# Nanobody design against a C-type lysozyme inhibitor domain-containing protein

Target sequence: MRHFHALPLAAAALLITTGLSHAQATTGASLSLTLESAGDIERRIVTYQCEDEQALSVQYVNAAPNFLAIVPVDGVNHVFATTISASGARYVSGPYEWWSHQGEGTLRDLMQDEDAEPLATCTEVSNTP

Starting nanobody, numbered sequentially rather than by an antibody scheme: QVQLVESGGGLVQAGGSLRLSCAASGNTGRVDIAGWYRQTPGSQRELVATINAGGKLDAGNTNYVDSVKGRFTISGDNAKNTVYLQMSSLKPEDTAVYYCNLRIRVSITKPREDYWGQGTQVTVSS

Modelled complex:
């Protein structure tokens, strides 16, 4: 008994997504964080009107000893943490600084010269009952 | 809407110099980061130099890949919306297509936009 069978090669349609390294590295990930505080916890959202007709909504989280500001930069929310300040409240996230003082807020890129223009200069939207 | 045009490439002897220019046209907004990259066939595009401009192409912190430190200088001219790469003491290993990149901030409420030039060939003969 001698017969040769040509096995059909199954055409494996391997869909090689050329975007594997482009699309799948960072999309859809999320993380939840729980802050513990011995004291009261406060969350408040403050709306700012900035120069160039931009508006920012900044969320402040006061959960001692953690004091955070959630500030949108380039359309993405960044978590800022407090830092030393002589006046007002200073928060940092990577190269960015958010400084809040007396109803004003200033967003800066700390990798730029100190005399560089801020990324945003903002005033808290006042309540008018 | 923004277009980048590189120029100044060409053939040069080892030890020679070239100055690459990248002229930006269109509504450039605020150029946040400017840079030069290079690529050889079969390799990934490599960072060469950057300026953290923050709207001032002639200021900001510069960074270089180790292989070009002391030989290449990135700079800019705000008035001309132009970024330069001064290349000195060129080596055959510097042979590549050089690309200009601008990361532009139109608004802090939107993602920054990346723009690339078409590239300019630099060939260093031994």
């Amino acid at each position: 008994m001698r017969h040769f069978h040509a096995l059909p090669l199954a055409a494996a349609a391997l869909l090689i997504t050329t975007g594997l390294s482009h699309a799948q590295a960072t999309t859809g990930a999320s993380l939840s964080l729980t802050l513990e505080s011995a004291g009261d916890i406060e969350r408040r959202i403050v709306t700012y009107q900035c120069e160039d007709e931009q508006a920012l909504s900044v969320q402040y989280v006061n959960a001692a000893p953690n004091f955070l500001a959630i500030v949108p930069v380039d359309g993405v929310n960044h978590v800022f943490a407090t830092t030393i300040s002589a006046s007002g409240a200073r928060y940092v996230s990577g190269p960015y600084e958010w400084w809040s003082h007396q109803g004003e807020g200033t967003l800066r890129d700390l990798m730029q010269d100190e005399d560089a223009e801020p990324l945003a200069t903002c005033t808290e939207v006042s309540n008018t009952p | 809407q923004v277009q980048l045009v590189e120029s100044g490439g060409g053939l040069v002897q080892a030890g020679g110099s070239l100055r690459l220019s990248c002229a930006a046209s269109g509504n450039t907004g605020r150029v946040d980061i400017a840079g030069w990259y290079r690529q050889t066939p079969g390799s990934q595009r490599e960072l060469v130099a950057t300026i953290n401009a923050g709207g001032k192409l002639d200021a900001g912190n510069t960074n270089y890949v180790d292989s070009v430190k002391g030989r290449f200088t990135i700079s800019g001219d705000n008035a001309k919306n132009t970024v330069y790469l001064q290349m000195s003491s060129l080596k055959p290993e510097d042979t590549a297509v050089y690309y200009c990149n601008l990361r532009i901030r139109v608004s802090i409420t939107k993602p920054r936009e990346d723009y690339w030039g078409q590239g300019t060939q630099v060939t260093v003969s031994s």

All structures and binding changes described here are computed predictions, not experimental observations.

## CDR2 and CDR3

Round 1. Carrying G to R at binder position 54, the modelled complex appears more stable than the starting one. The CDR2 glycine only grazes target Q112, whereas arginine rests against target D109 and M111, forms a salt bridge with D109 and hydrogen-bonds to Q112 through its backbone. Binder D32 loses its hydrogen bond to target Q112. A long, positive side chain plausibly suits this acidic stretch, and the variant becomes the parent sequence.

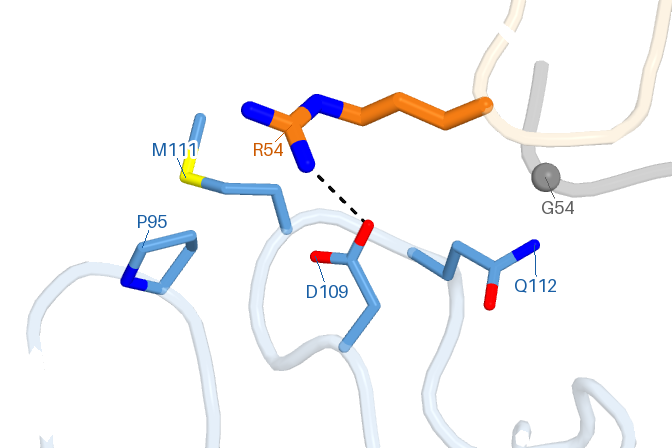
G to R at position 54 near target P95, D109, M111 and Q112, with the old side chain gray, the new one orange and target residues blue. Dashes in these pictures mark polar contacts in a single prediction; a bond that most other predictions lack is treated as absent in the text.

Round 2. Following L to K at position 57 and R to W at position 105, predicted affinity increases over the parent sequence. In CDR3, position 105 gives up a salt bridge with target D74 and a hydrogen bond to target Y96. The tryptophan lies against target V73, L107 and L119 and hydrogen-bonds to the L119 backbone. In CDR2, K57 merely brushes target D113, while the leucine had no steady partner.

Nearby, binder R54 trades its contacts with target D109 and M111 for a backbone hydrogen bond with D113, and binder K56 gains hydrogen bonds to the backbone of target L110 and M111. Covering hydrophobic strand residues may explain the gain, though neither substitution is tested alone. Both carry forward.

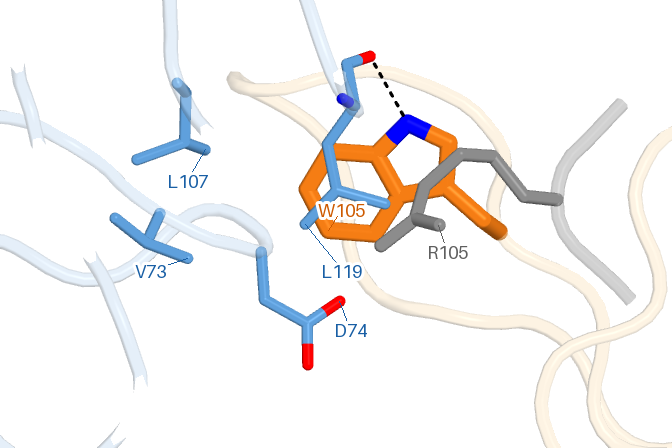
R to W at position 105 near target V73, D74, L107 and L119, with the old binder laid onto the new pose.

## CDR3 and CDR1

Round 3. In terms of predicted binding, K to I at position 110 is a large step backward from the parent sequence. The CDR3 lysine only skims target Q54, D74 and G75, yet the variant cannot be placed reliably on the target. Those light contacts do not explain the loss, although a positive charge near target D74 may matter. The lysine stays.

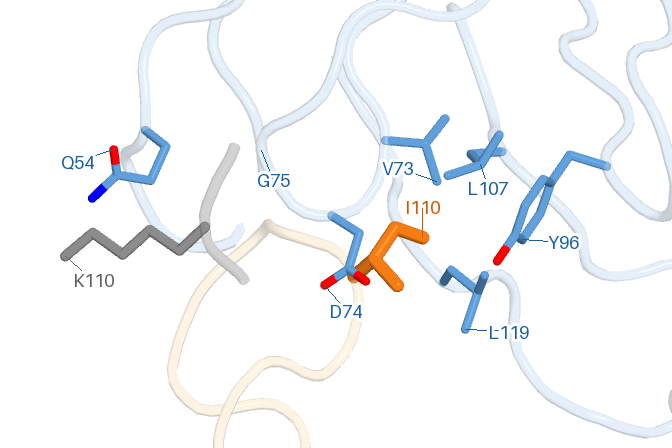
K to I at position 110, laid onto the parent pose near target Q54, D74 and G75.

Round 4. Benchmarked against the parent sequence, the variant with R to I at position 30 and P to N at position 111 ranks far lower for predicted binding. In the parent, CDR1 R30 hydrogen-bonds to the backbone of target P118, and binder P111 lightly touches target D74 and G75. No dependable bound arrangement emerges for the variant, which is dropped. Isoleucine has no side-chain hydrogen-bond donor and losing proline may loosen CDR3, so either could be responsible.

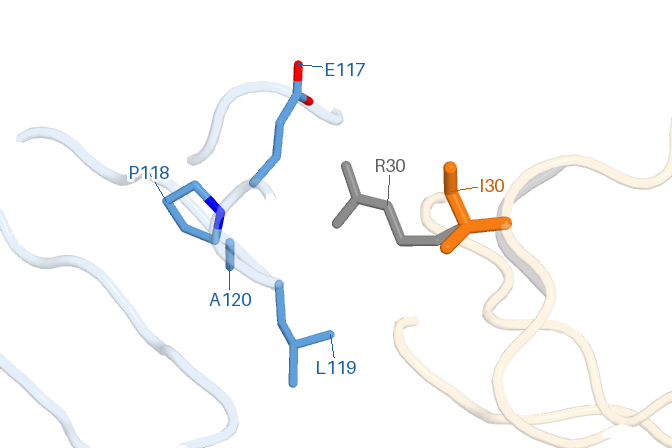
R to I at position 30, laid onto the parent pose near target E117, P118, L119 and A120.

Round 5. Together, I to L at position 108 and R to Y at position 112 are predicted to render the nanobody a far weaker binder. Binder I108 nestles against target L56, L107 and A120 and pairs its backbone with D74 and G75. Binder R112 forms a salt bridge with target D74 and a hydrogen bond to target Y96. With both CDR3 residues changed, the binder's placement is uncertain; altered shape, lost charge or both may be the cause. Neither substitution is kept.

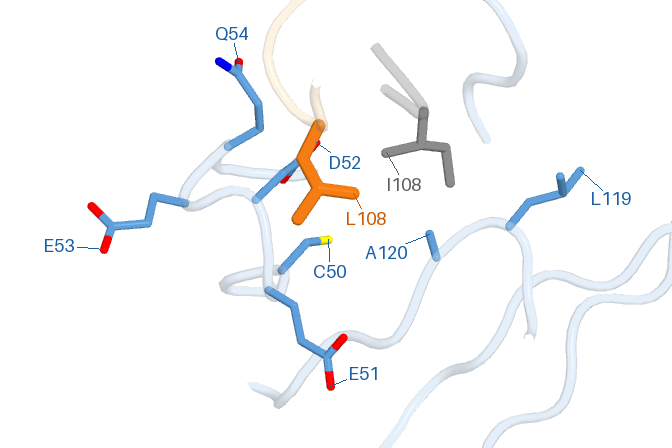
I to L at position 108, laid onto the parent pose near target Q54, L119 and A120.

## CDR2 and the contacts around target D74

Round 6. With A to S at position 53, predicted binding gets worse. The CDR2 alanine has no steady target contact, and serine adds a hydrogen bond to target Q112, so the contacts do not explain the decline. In general, a new hydrogen bond need not repay the cost of stripping water from its partners. The parent sequence stands.

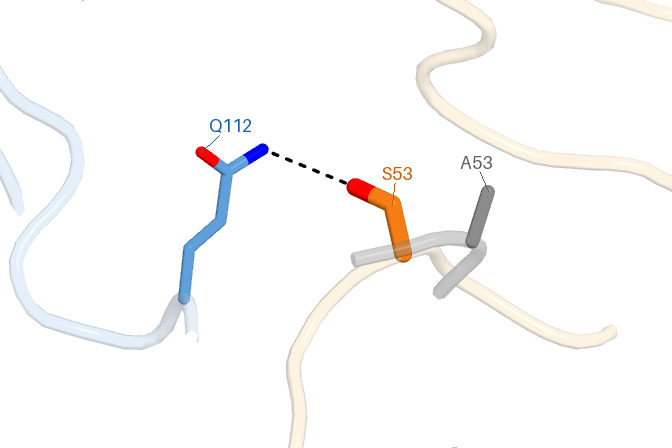
A to S at position 53 beside target Q112.

Round 7. Carrying R to I at position 54 and K to Q at position 110, the modelled complex appears far less stable than that of the parent sequence. In the parent, binder R54 leans on target Q112 and pairs its backbone with target D113, while binder K110 sits loosely by target D74. The variant has no convincing docked structure and is set aside. Both substitutions remove positive charge facing an acidic surface, a possible shared cause.

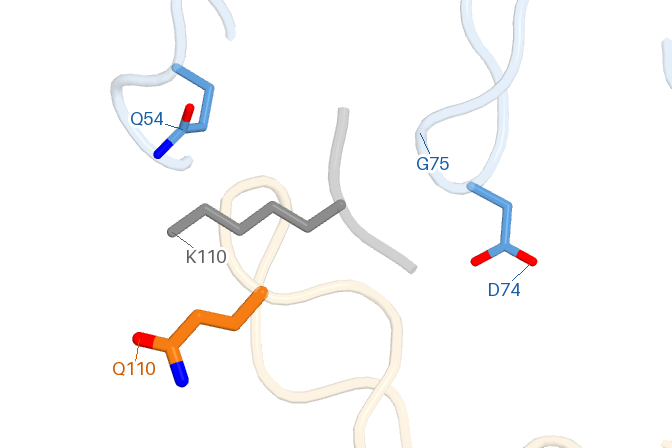
K to Q at position 110, laid onto the parent pose near target Q54, D74 and G75.

Round 8. Following R to Y at position 112 alone, predicted affinity decreases sharply from the parent sequence. No reliable pose remains, so this substitution is enough to produce a loss like that of round 5, and the effect of leucine at 108 stays unknown. Tyrosine cannot replace the salt bridge to target D74, which suggests that this charge pair anchors CDR3. The arginine is retained.

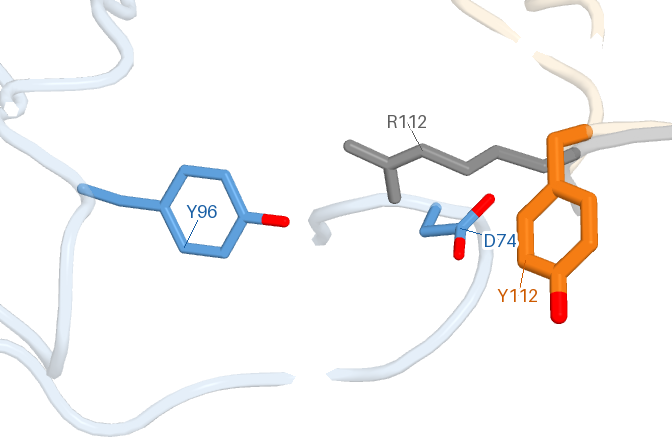
R to Y at position 112, laid onto the parent pose near target D74 and Y96.

Round 9. For predicted binding, S to Y at position 107 with T to S at position 109 is a large step backward from the parent sequence. Tyrosine presses against target Q54, which the original serine only brushed. Binder S109 keeps the threonine's hydrogen bond to target Q54 and adds contacts with target P72 and G75.

CDR3 gains other contacts too, but binder W105 leaves target L107, and CDR2 loses its backbone pairing with target M111 and D113. Local gains may therefore come at the expense of the neighbouring loop. The pair is discarded.

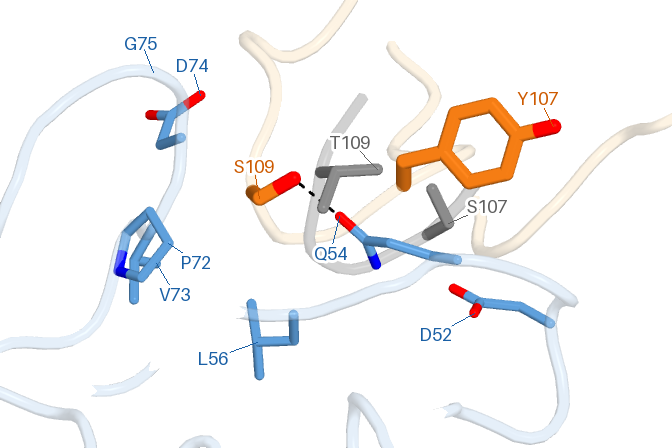
S to Y at position 107 and T to S at position 109 near target Q54, P72, D74 and G75.

## Contacts along target L110 to L119

Round 10. Against the parent sequence, the variant with R to Y at position 30 and W to G at position 105 ranks far lower for computed binding. Glycine removes the ring that covers target V73, L107 and L119, and tyrosine replaces the arginine that reaches the backbone of target P118. Either loss could account for the poorly defined complex, and neither substitution carries forward.

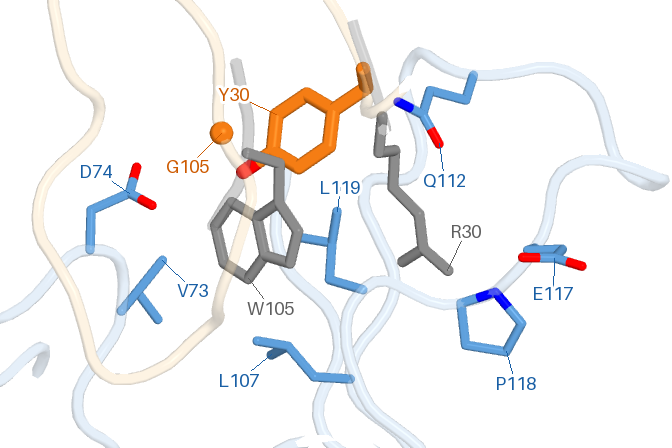
R to Y at position 30 and W to G at position 105 near target V73, L107, P118 and L119.

Round 11. R to Y at position 54 renders the nanobody far less potent at binding in the prediction. The arginine's contacts with target Q112 and D113 give way to an unresolved pose. Since the starting design docks with glycine here, a rigid aromatic ring may be a poor fit in addition to lacking the charge. The parent sequence is unchanged.

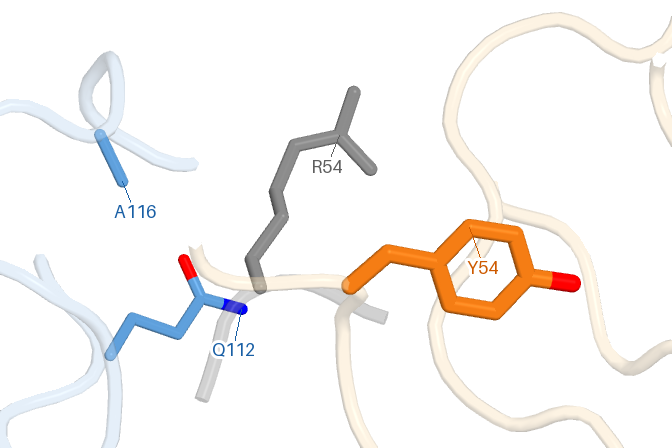
R to Y at position 54, laid onto the parent pose near target Q112 and A116.

Round 12. When it comes to D to H at position 32 with K to M at position 56, predicted binding gets much worse. Binder D32 hardly meets target Q112, but binder K56 lies along target M111 and Q112 and hydrogen-bonds to the L110 backbone. Methionine has similar length without the charged amine, which may be why the variant finds no trustworthy placement, though the histidine could also contribute. Both are dropped.

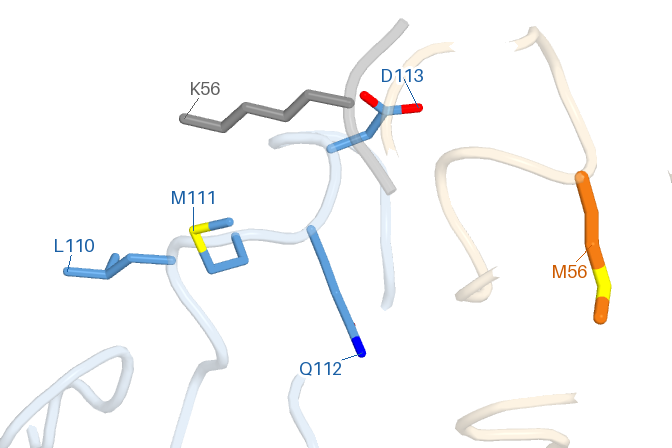
K to M at position 56, laid onto the parent pose near target L110, M111, Q112 and D113.

Round 13. With K to R at position 56 and S to T at position 107, the computed complex appears less stable than that of the parent sequence. Arginine still touches target M111 but lacks the lysine's hydrogen bonds to that loop, while threonine sits more firmly on target Q54 than serine does.

The binder shifts, gaining contacts that include a salt bridge from its R30 to target D52, as its W105 loses target L107 and the bond to the L119 backbone. Even conservative changes seem able to disturb the fit, and these are not kept.

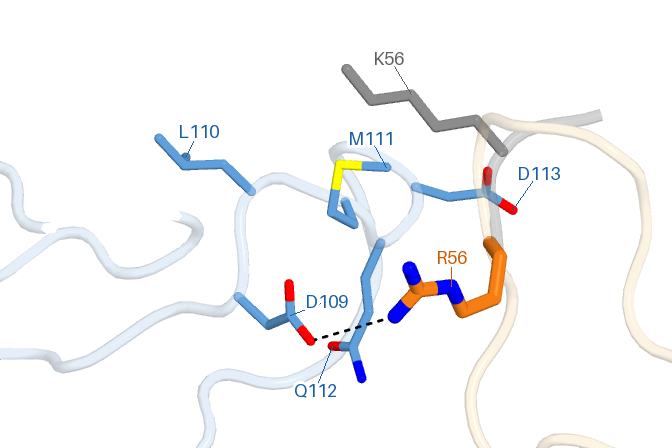
K to R at position 56 near target L110, M111, Q112 and D113.

Round 14. After R to L at position 30 and S to G at position 107, expected affinity falls far below that of the parent sequence. Leucine cannot make the arginine's hydrogen bond to target P118, and glycine may make CDR3 floppier where serine only skirts target D52, Q54 and D74. The variant lacks a credible pose and is set aside. Each replacement of binder R30 accompanies a large predicted loss, but always alongside another substitution.

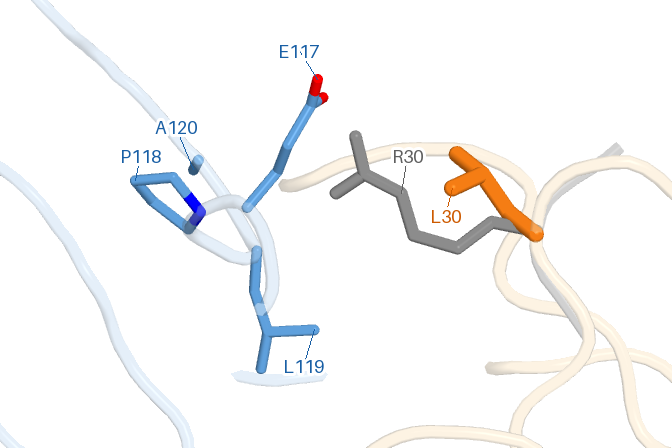
R to L at position 30, laid onto the parent pose near target E117, P118, L119 and A120.

Round 15. In terms of predicted binding, N to R at position 52 with A to S at position 53 is an improvement over the parent sequence. Where asparagine only grazed target Q112, arginine rests on target M111, and the previously unengaged position 53 now hydrogen-bonds through its backbone to target Q112. Serine alone is unfavorable in round 6, so the arginine appears to supply the gain, by itself or in cooperation with the serine. Both enter the parent sequence.

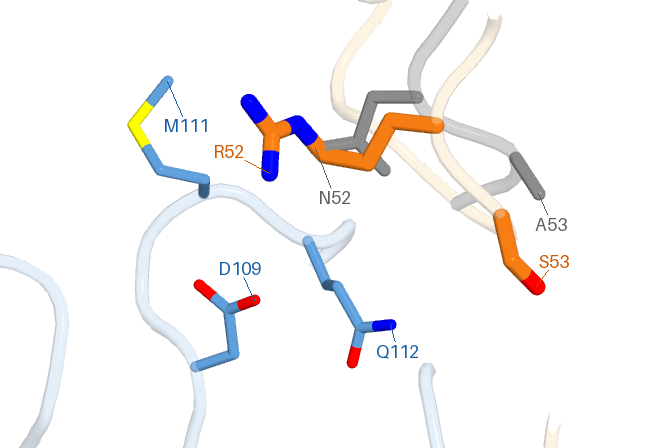
N to R at position 52 and A to S at position 53 near target D109, M111 and Q112.

## Along CDR3

Round 16. Benchmarked against the parent sequence, the variant with V to T at position 106 and E to K at position 113 ranks higher for predicted binding. Neither position has a steady target contact before or after, so contacts offer no explanation. A more positive loop may suit the acidic target at long range, or its shape may change subtly. Both substitutions carry forward.

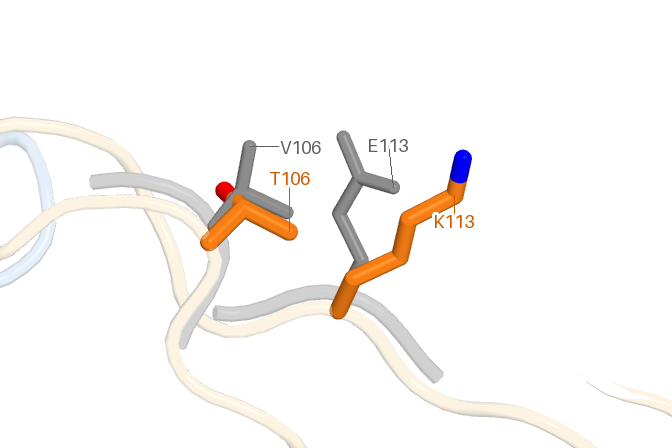
V to T at position 106 and E to K at position 113, with no target residue close enough to draw.

Round 17. T to S at position 109 and R to N at position 112 are predicted to render the binder far weaker. In the parent, binder T109 lies on target P72 and pairs its backbone with G75, while binder R112 holds target D74. The variant has no well-defined binding mode and is dropped. Losing the salt bridge is a likely cause, in line with round 8, though the serine is not tested alone.

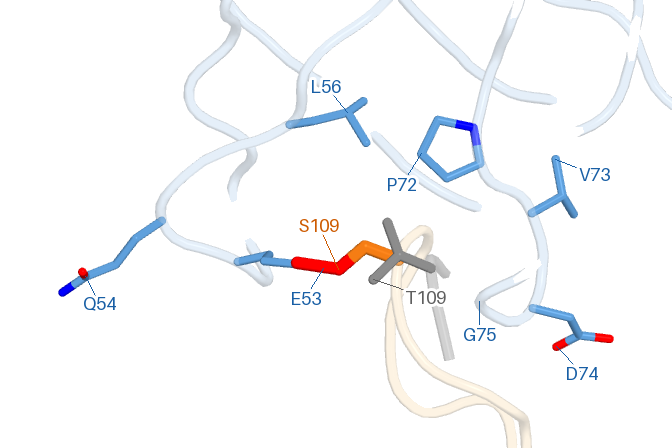
T to S at position 109 near target Q54, P72, D74 and G75.

## The whole interface

The best design is the round 16 variant, which combines the substitutions of rounds 1, 2, 15 and 16. Its predicted binding is far better than that of the starting nanobody, and its interface is modelled with moderate confidence.

Final sequence: QVQLVESGGGLVQAGGSLRLSCAASGNTGRVDIAGWYRQTPGSQRELVATIRSRGKKDAGNTNYVDSVKGRFTISGDNAKNTVYLQMSSLKPEDTAVYYCNLRIWTSITKPRKDYWGQGTQVTVSS

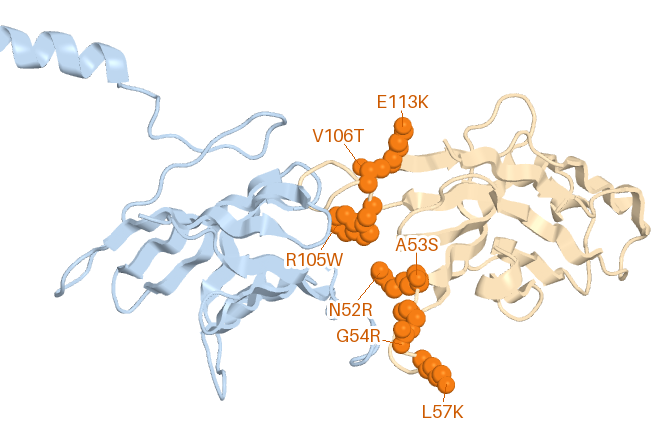
The final complex, with the target pale blue, the binder pale orange and side chains that differ from the start as orange spheres.

The predictions favor a binder that covers the target's hydrophobic strand residues and brings positive charge to its acidic loops. In CDR3, that means a large aromatic at 105 over target V73, Y96 and L119, isoleucine at 108 against target L56, L107, L119 and A120, and arginine at 112 for target D74. The backbone at binder positions 108 and 109 pairs with target D74 and G75.

In CDR2, long, positive side chains are favored: arginine at 52 on target M111, arginine at 54 forming a salt bridge with target D115, and lysine at 56 bonding to the backbone of target L110 and M111. In CDR1, arginine at 30 reaches target Q112, E117 and P118. The evidence for positions 30, 52, 56, 105 and 108 comes from paired substitutions and is less direct.

The predictions disfavor tyrosine at 54 or 112 and isoleucine at the lightly contacting position 110. More broadly, they argue against removing positive residues, with position 105 the exception, and against changes that add local contacts while disrupting the backbone pairing of CDR2.